# Design review of a minibinder against a LuxR-related regulator

The starting design was a 75-residue helical minibinder that laid its first two helices against a LuxR C-terminal-related transcriptional regulator from Enterobacteriaceae. All structures and changes in binding described here came from computation, and none was measured.

Target sequence, possibly a single domain of the protein: MKRVKTADIWISDIYLQRGLETLLETSFSAPARKRFVFFTIENYYDVKAQNYDLSTHRLVLLTQGDMYYFLSDFKMFRLHARCDLSTLQRSIKDIASDVEKVRKRPEKIVLTARDKVFLDQFSAGKSVQEIALLNKIHYKTVYQNRQKLITKLGCTNLVNFFRTLKSDVFKTWVVSA

Starting design: NTPAEKAERKELEGIAYMRFALAAGKLMIMLEENGASEKEMAEGKAAVSRLFEILPASTLEEKFEILDKVEKALQ

Predicted structure:
């Protein structure tokens, strides 16, 4: 029997998918409301391809702590996947009511050719010293550009930066940036 | 409580959420697979709704006790 959906949930774990759908069904009254779209980062481009109408849908990225602020294809809310139940309950209510002012999405990031060279070399695991030698520049320049890229991508720290560079979503994004 | 103990308790709160969401999903899928009537499906949703209102207000220890019972019932 085909079940009636109240939200699109792009999560591979079928129990988690069904559980979140049930929570949303029980949390809202019968009148039509904006439909939630929950997704994890590995599904970002599938969600993008759906071209959801933001006037009728609220898109919510479930994160593991990395916020992916460099992604600007559409407006989305970000929620930590392992938040406690009271935080989840409050966040669902806030997102549903549009109580929080949604900030204008970040300006689209433009990567220079030099940015892309450094990102490729950092993604390959090269040290600052190796990159300096390869590009025939001073290591301080490489270090300064690494910090600039951390800031430009909206990363919070060096660990987050390298985790971002390894993600499939970043590898896809950087090709078209 | 130490900062490490506070961090551990916060992590356990996230685990409780994940266990609840998984249990809710398992309940509804099991009902569907067993041919539950519309009334039985509605009763399952009502049970999930009641737990969602109760669990956030419960202590961490109470949450795990409730979840242990729920998960055992779903086995």
């Amino acid at each position: 029997m085909k079940r009636v959906k109240t939200a699109d949930i792009w999560i591979s774990d079928i129990y988690l998918q069904r559980g979140l759908e049930t929570l949303l069904e029980t949390s809202f009254s019968a009148p039509a409301r904006k439909r939630f779209v929950f997704f994890t980062i590995e599904n970002y481009y599938d969600v993008k391809a759906q071209n959801y109408d933001l006037s009728t849908h609220r898109l919510v990225l479930l994160t593991q702590g990395d916020m992916y602020y460099f992604l600007s294809d559409f407006k989305m809310f970000r929620l930590h996947a392992r938040c406690d139940l009271s935080t989840l309950q409050r966040s669902i209510k806030d997102i549903a009511s549009d109580v929080e002012k949604v900030r204008k999405r970040p300006e689209k990031i433009v990567l220079t050719a030099r940015d892309k060279v450094f990102l490729d070399q950092f993604s390959a695991g090269k040290s600052v010293q190796e990159i300096a030698l390869l590009n025939k520049i001073h290591y301080k320049t490489v270090y300064q550009n690494r910090q600039k890229l951390i800031t430009k991508l909206g990363c919070t720290n060096l660990v987050n930066f390298f985790r971002t560079l390894k993600s499939d979503v970043f590898k896809t994004w950087v090709v078209s940036a | 409580n130490t900062p490490a103990e506070k961090a551990e308790r916060k992590e356990l709160e996230g685990i409780a959420y994940m266990r609840f969401a998984l249990a809710a999903g398992k309940l509804m899928i099991m009902l569907e697979e067993n041919g539950a009537s519309e009334k039985e499906m509605a009763e399952g949703k009502a049970a999930v709704s009641r737990l969602f209102e109760i669990l956030p207000a419960s202590t961490l220890e109470e949450k795990f006790e409730i979840l242990d019972k729920v998960e055992k019932a779903l086995q």

On binder helix 1, Met18, Leu22, Lys26 and Ile29 covered the target's Ile14, Tyr15 and Leu16. Binder Met28 lay against target Arg18 and Thr22, and binder Phe20 met target Leu23. Earlier in that helix, Glu13 touched target Asp84, and Tyr17 rested on target Leu85 and Leu88.

From binder helix 2, Val48 and Ser49 met target Thr22 and Thr26, respectively, while Phe52 and Pro56 converged on target Leu85. Salt bridges joined binder Glu32 to target Arg18 and binder Lys45 to target Glu25.

Each variant was made from the best design so far, called the reference, and compared with it.

## K63V

Lys63, on binder helix 3, had no consistent contact with the target and was replaced by valine. The variant was expected to be a weaker binder and was set aside. It could not be placed reliably on the target, so contacts did not explain the loss. Valine suits helices less well than lysine and may have unsettled the fold.

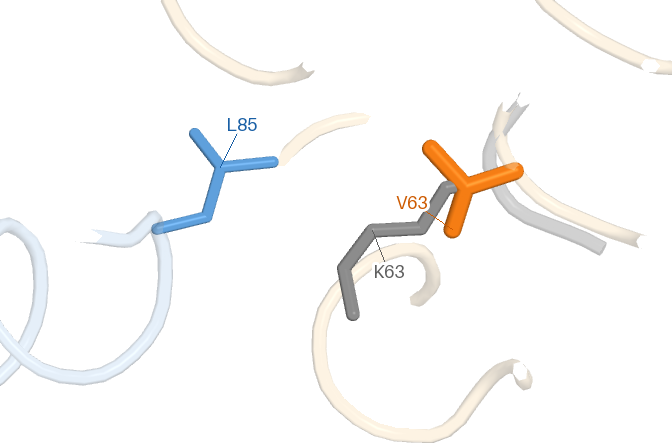
K63V is overlaid on the reference's pose near target Leu85, with the old side chain gray, the new one orange and the target residue blue. In every panel, a dashed line is a polar contact in that particular model; only those that persist from model to model count as bonds in the text.

## A21L

Leucine replaced Ala21, a helix 1 residue that only grazed target Tyr15, Leu16 and Gly19. A much stronger binder was predicted, and this variant became the reference.

Leu21 settled against target Leu16. Binder Phe20 also gained contact with target Leu85, while binder Phe52 reached target Leu88 and formed a backbone hydrogen bond with target Gln89. The larger side chain probably filled hydrophobic space that alanine had left open, helping both helices to seat.

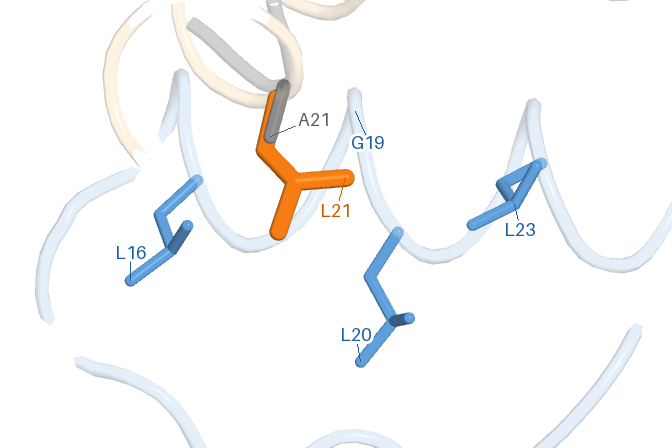
A21L is shown with target Leu16, Gly19, Leu20 and Leu23.

## E32D

Near the end of binder helix 1, Glu32 paired with target Arg18. Shortening it to aspartate left predicted binding about the same, and the reference was kept. Asp32 made the same salt bridge, suggesting that the pairing could tolerate a shorter reach.

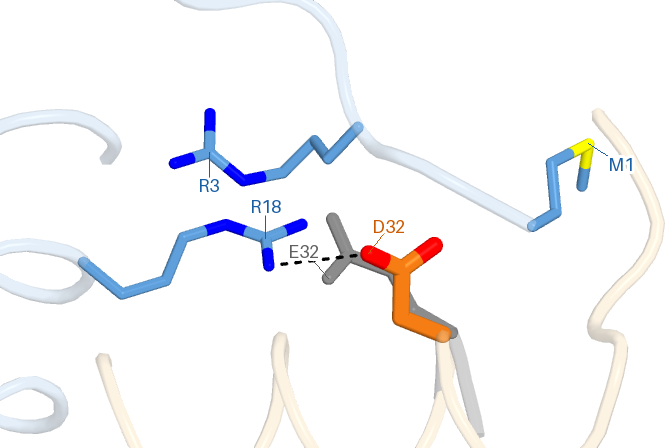
E32D appears beside target Met1, Arg3 and Arg18.

## M28R

Met28 of helix 1, which lay across target Arg18 and Thr22, was changed to arginine. The result was expected to be a far weaker binder, and methionine stayed. No dependable bound arrangement emerged. One plausible cause was the cost of partly burying a positive charge next to the target's own Arg18.

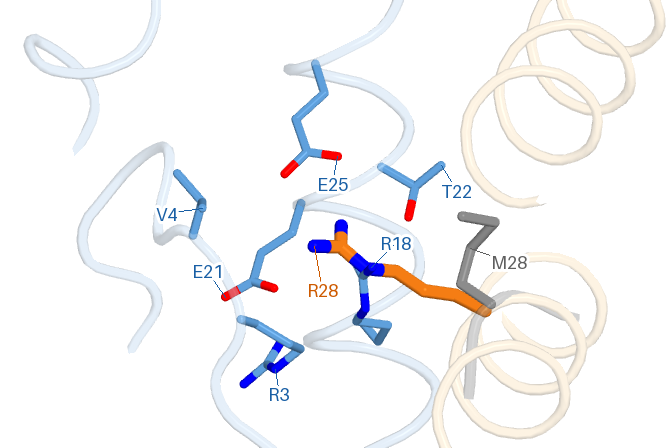
M28R is overlaid on the reference's pose, with target Arg3, Val4, Arg18, Glu21, Thr22 and Glu25.

## A24L

Ala24, also on helix 1, made only glancing contact with target Gly19. With leucine in its place, the design was predicted to be a weaker binder and was not carried forward.

Leu24 pressed against target Gly19 and Thr22, and binder Leu21 reached target Leu23. However, binder Phe20 lost target Leu23 and Leu85, and binder Val48 lost target Thr22. The added bulk may have propped apart helices that fitted closely around alanine.

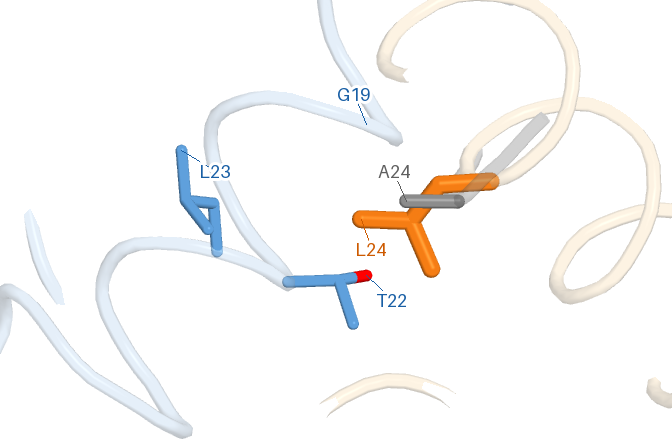
A24L is drawn with target Gly19, Thr22 and Leu23.

## E32R

Arginine reversed the charge of binder Glu32, the partner of target Arg18. The prediction was for a much weaker binder, so the reference stood. Arg32 found no lasting partner, and binder Phe20 lost contact with target Leu23. An attraction had probably given way to repulsion between arginines.

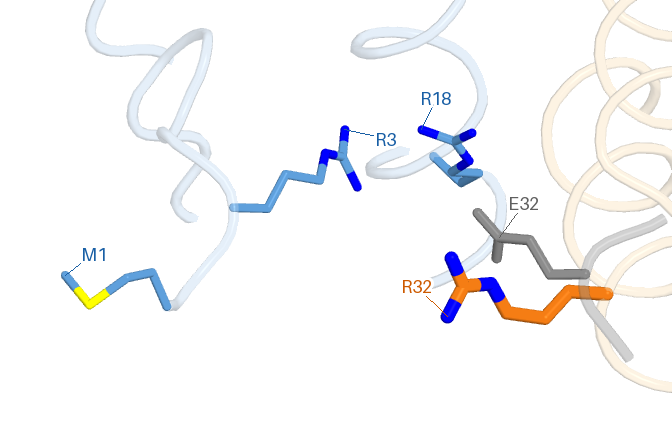
E32R is shown with target Met1, Arg3 and Arg18.

## I15V

Ile15 on binder helix 1, which just brushed target Arg82, was trimmed to valine. The variant was expected to bind about as well as the reference and was not adopted. Val15 kept the same faint contact, so the extra carbon seemed to matter little. Binder Phe20 again parted from target Leu23, here without apparent cost.

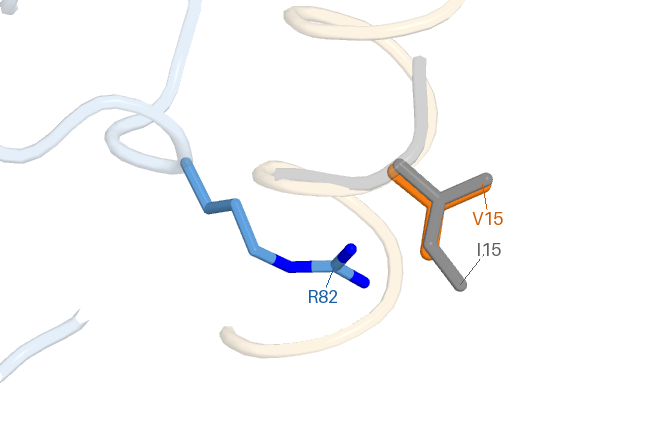
I15V appears next to target Arg82.

## E32L

This replacement put an uncharged leucine where binder Glu32 had bridged to target Arg18. A far weaker binder was expected, and glutamate was retained. Leu32 merely skimmed target Met1. Since aspartate had been tolerated and neither arginine nor leucine was, negative charge appeared to be the requirement here.

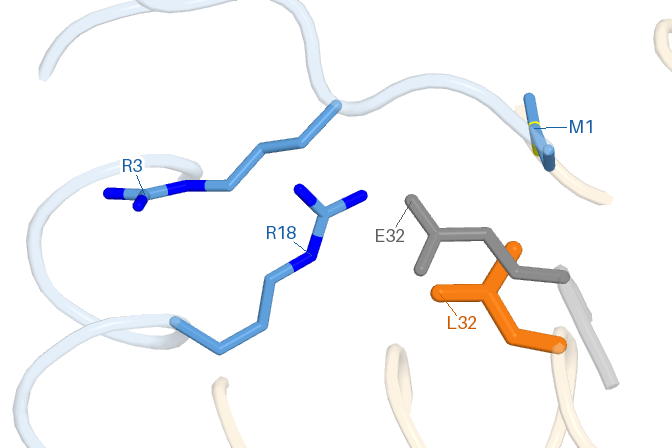
E32L is drawn with target Met1, Arg3 and Arg18.

## F52Y

Tyrosine added a hydroxyl to Phe52 on helix 2, which contacted target Leu23, Leu85, Leu88 and Gln89. Predicted binding was essentially unchanged, and phenylalanine stayed.

Tyr52 kept target Leu23 and Gln89, including the backbone hydrogen bond, but lost Leu85 and Leu88. Binder Phe20 also lost target Leu23. Either aromatic ring seemed adequate, though the contacts did not show why these losses went unpenalized.

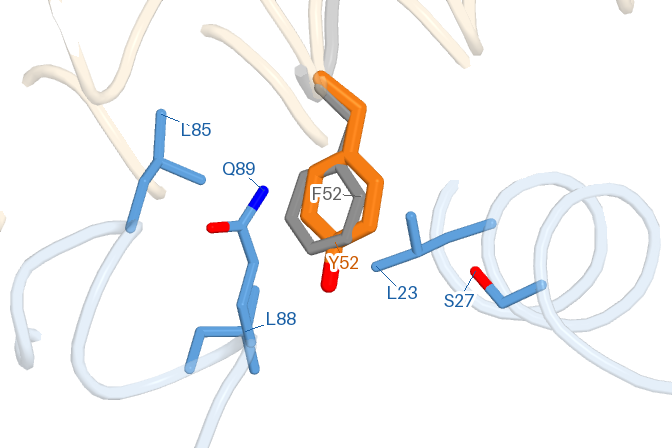
F52Y is shown among target Leu23, Ser27, Leu85, Leu88 and Gln89.

## E53Q

Glu53 on helix 2 lightly touched target Gln89 and was replaced by its neutral counterpart, glutamine. This was expected to make neither a stronger nor a weaker binder, and the reference remained. Gln53 had no persistent target contact, and binder Phe20 and Pro56 lost target Leu23 and Gln89, respectively. The charge at this peripheral position probably contributed little.

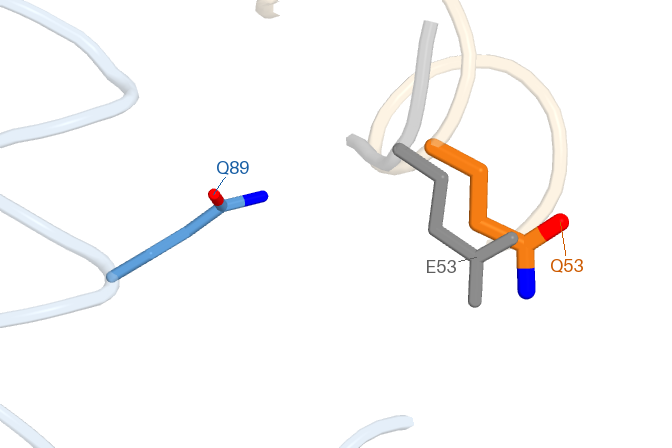
E53Q appears beside target Gln89.

## P56L

Leucine took the place of Pro56, which sat on helix 2 against target Leu85, Ser86 and Gln89. The variant was expected to be a stronger binder and became the reference, now carrying A21L/P56L.

Leu56 held on to target Leu85 and Ser86 but not Gln89. Binder Met18 gained target Arg82, and binder Leu21 gained target Leu20. Meanwhile, binder Tyr17 lost target Ala81, and binder Phe52 gave up target Leu88 and the hydrogen bond to Gln89. Leucine may have covered target Leu85 better, or removing proline may have let the helix adopt a more favorable shape.

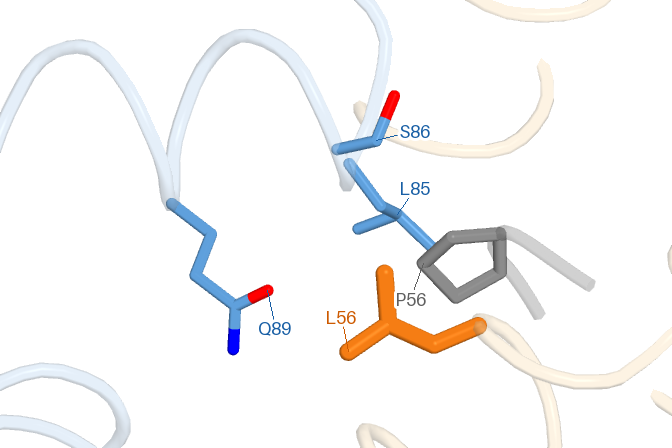
P56L is drawn with target Leu85, Ser86 and Gln89.

## M41L

Early in binder helix 2, Met41 scarcely reached target Arg18. Exchanging it for leucine gave a binder of similar predicted strength, and the replacement was not kept. Leu41 made no regular contact with the target, as might be expected at the margin of the interface.

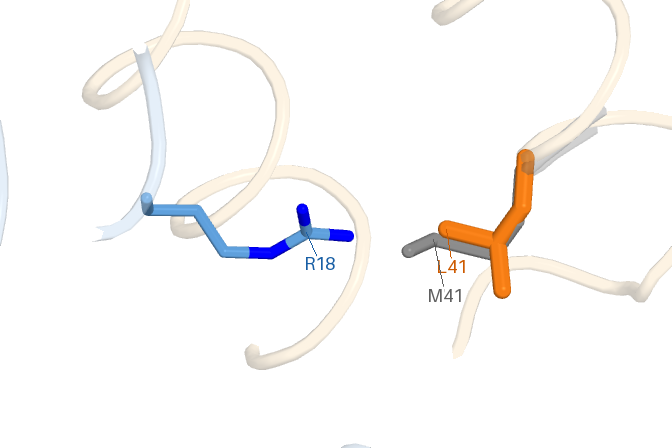
M41L is shown near target Arg18.

## Y17T

The ring of Tyr17 on helix 1 spread over target Arg82, Cys83, Leu85 and Leu88, and the much smaller threonine replaced it. The prediction was a stronger binder, making A21L/P56L/Y17T the reference.

Thr17 hydrogen-bonded to the backbone of target Cys83 and Leu85 while still resting against Leu85. Binder Leu21 exchanged target Leu20 for Leu88, and binder Met18 and Phe20 lost target Arg82 and Leu23, respectively. Where a loop runs into a helix, backbone groups often lack partners, and satisfying them with a short hydroxyl side chain probably outweighed the ring's broader contact.

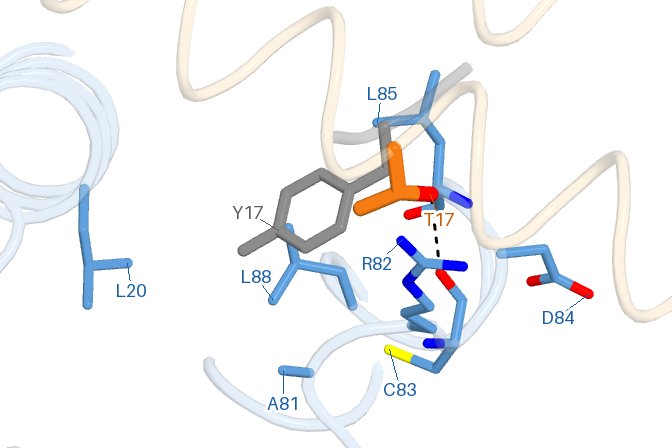
Y17T appears with target Leu20, Ala81, Arg82, Cys83, Asp84, Leu85 and Leu88.

## L22K

Leu22 on helix 1 leaned on target Tyr15 and Leu16 and was changed to lysine. Expected binding stayed level, so leucine was retained. Lys22 preserved both contacts and added a salt bridge to target Asp13, while binder Met18 regained target Arg82. The new ion pair may only have repaid the cost of drawing its charges out of water.

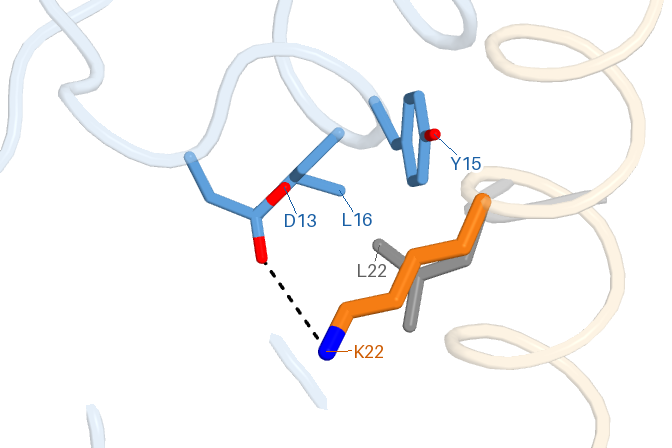
L22K is drawn with target Asp13, Tyr15 and Leu16.

## M28T

Threonine was substituted for binder Met28, the neighbor of target Arg18 and Thr22. The variant was predicted to be a comparable binder and did not displace the reference.

Thr28 formed a hydrogen bond with target Thr22 in place of methionine's packing. Binder Phe20 recovered target Leu23, and binder Lys45 reached target Thr26. The position evidently tolerated some polarity, which pointed to charge or length as arginine's likely problem.

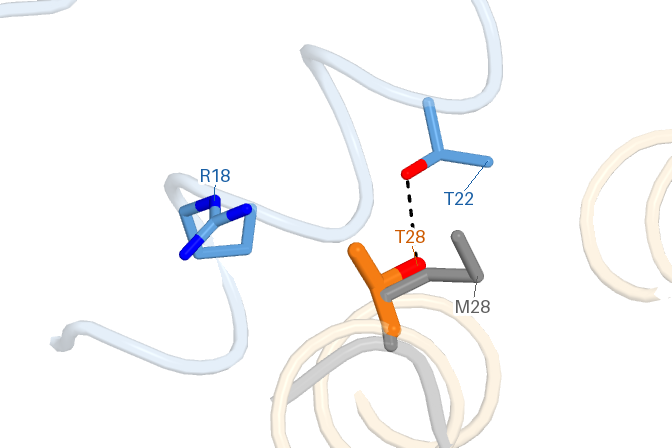
M28T is shown beside target Arg18 and Thr22.

## L22Y

Binder Leu22, in contact with target Tyr15 and Leu16, was replaced by tyrosine. No real change in binding was expected, and the reference was kept. Tyr22 met the same residues, while binder Met18 gained target Arg82 and binder Leu21 lost target Leu16. Leucine, lysine and tyrosine apparently all offered enough nonpolar surface for this spot.

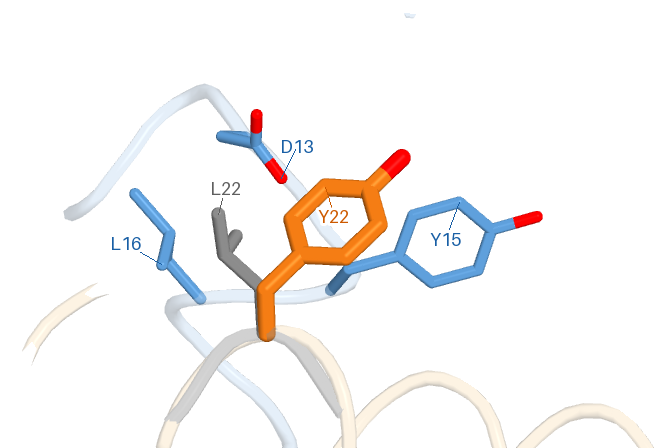
L22Y appears with target Asp13, Tyr15 and Leu16.

## Y17T/A21L/P56L

The best design overall combined Y17T/A21L/P56L and was expected to be a much stronger binder than the starting design.

Final design: NTPAEKAERKELEGIATMRFLLAAGKLMIMLEENGASEKEMAEGKAAVSRLFEILLASTLEEKFEILDKVEKALQ

Its interface was modelled with confidence. Binder Leu21 spanned target Leu16 and Leu88, and binder Glu32 paired with both Arg3 and Arg18 of the target. Target Leu85 was surrounded by binder Thr17, Phe20, Phe52, Leu55, Leu56 and Lys63, so helix 3 also took part.

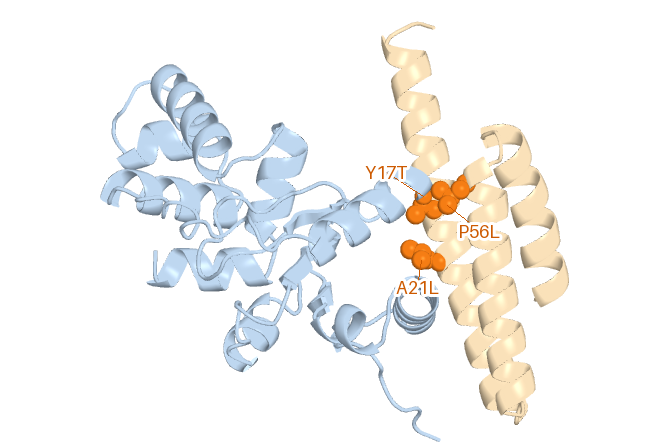
The whole final complex is shown with the target pale blue, the binder pale orange and the side chains that differ from the start as orange spheres.

## What this target wants from a binder

The predictions favored hydrophobic cover for target Leu16, Leu85 and Leu88, supplied by leucine at binder positions 21 and 56, with either phenylalanine or tyrosine alongside at 52. They also favored threonine at binder position 17, to bond with the target's backbone, and an acidic residue at 32, facing target Arg18.

Binder position 22 accepted varied side chains with substantial nonpolar surface, and 28 took methionine or threonine. Conservative replacements at 15, 41 and 53 made little difference. Other binder contacts, including Phe20, Ile29 and Lys45, were never varied, so their preferences remained unknown.

On the binder, the predictions argued against removing the negative charge at 32, placing arginine at 28, enlarging Ala24 to leucine or putting valine at 63.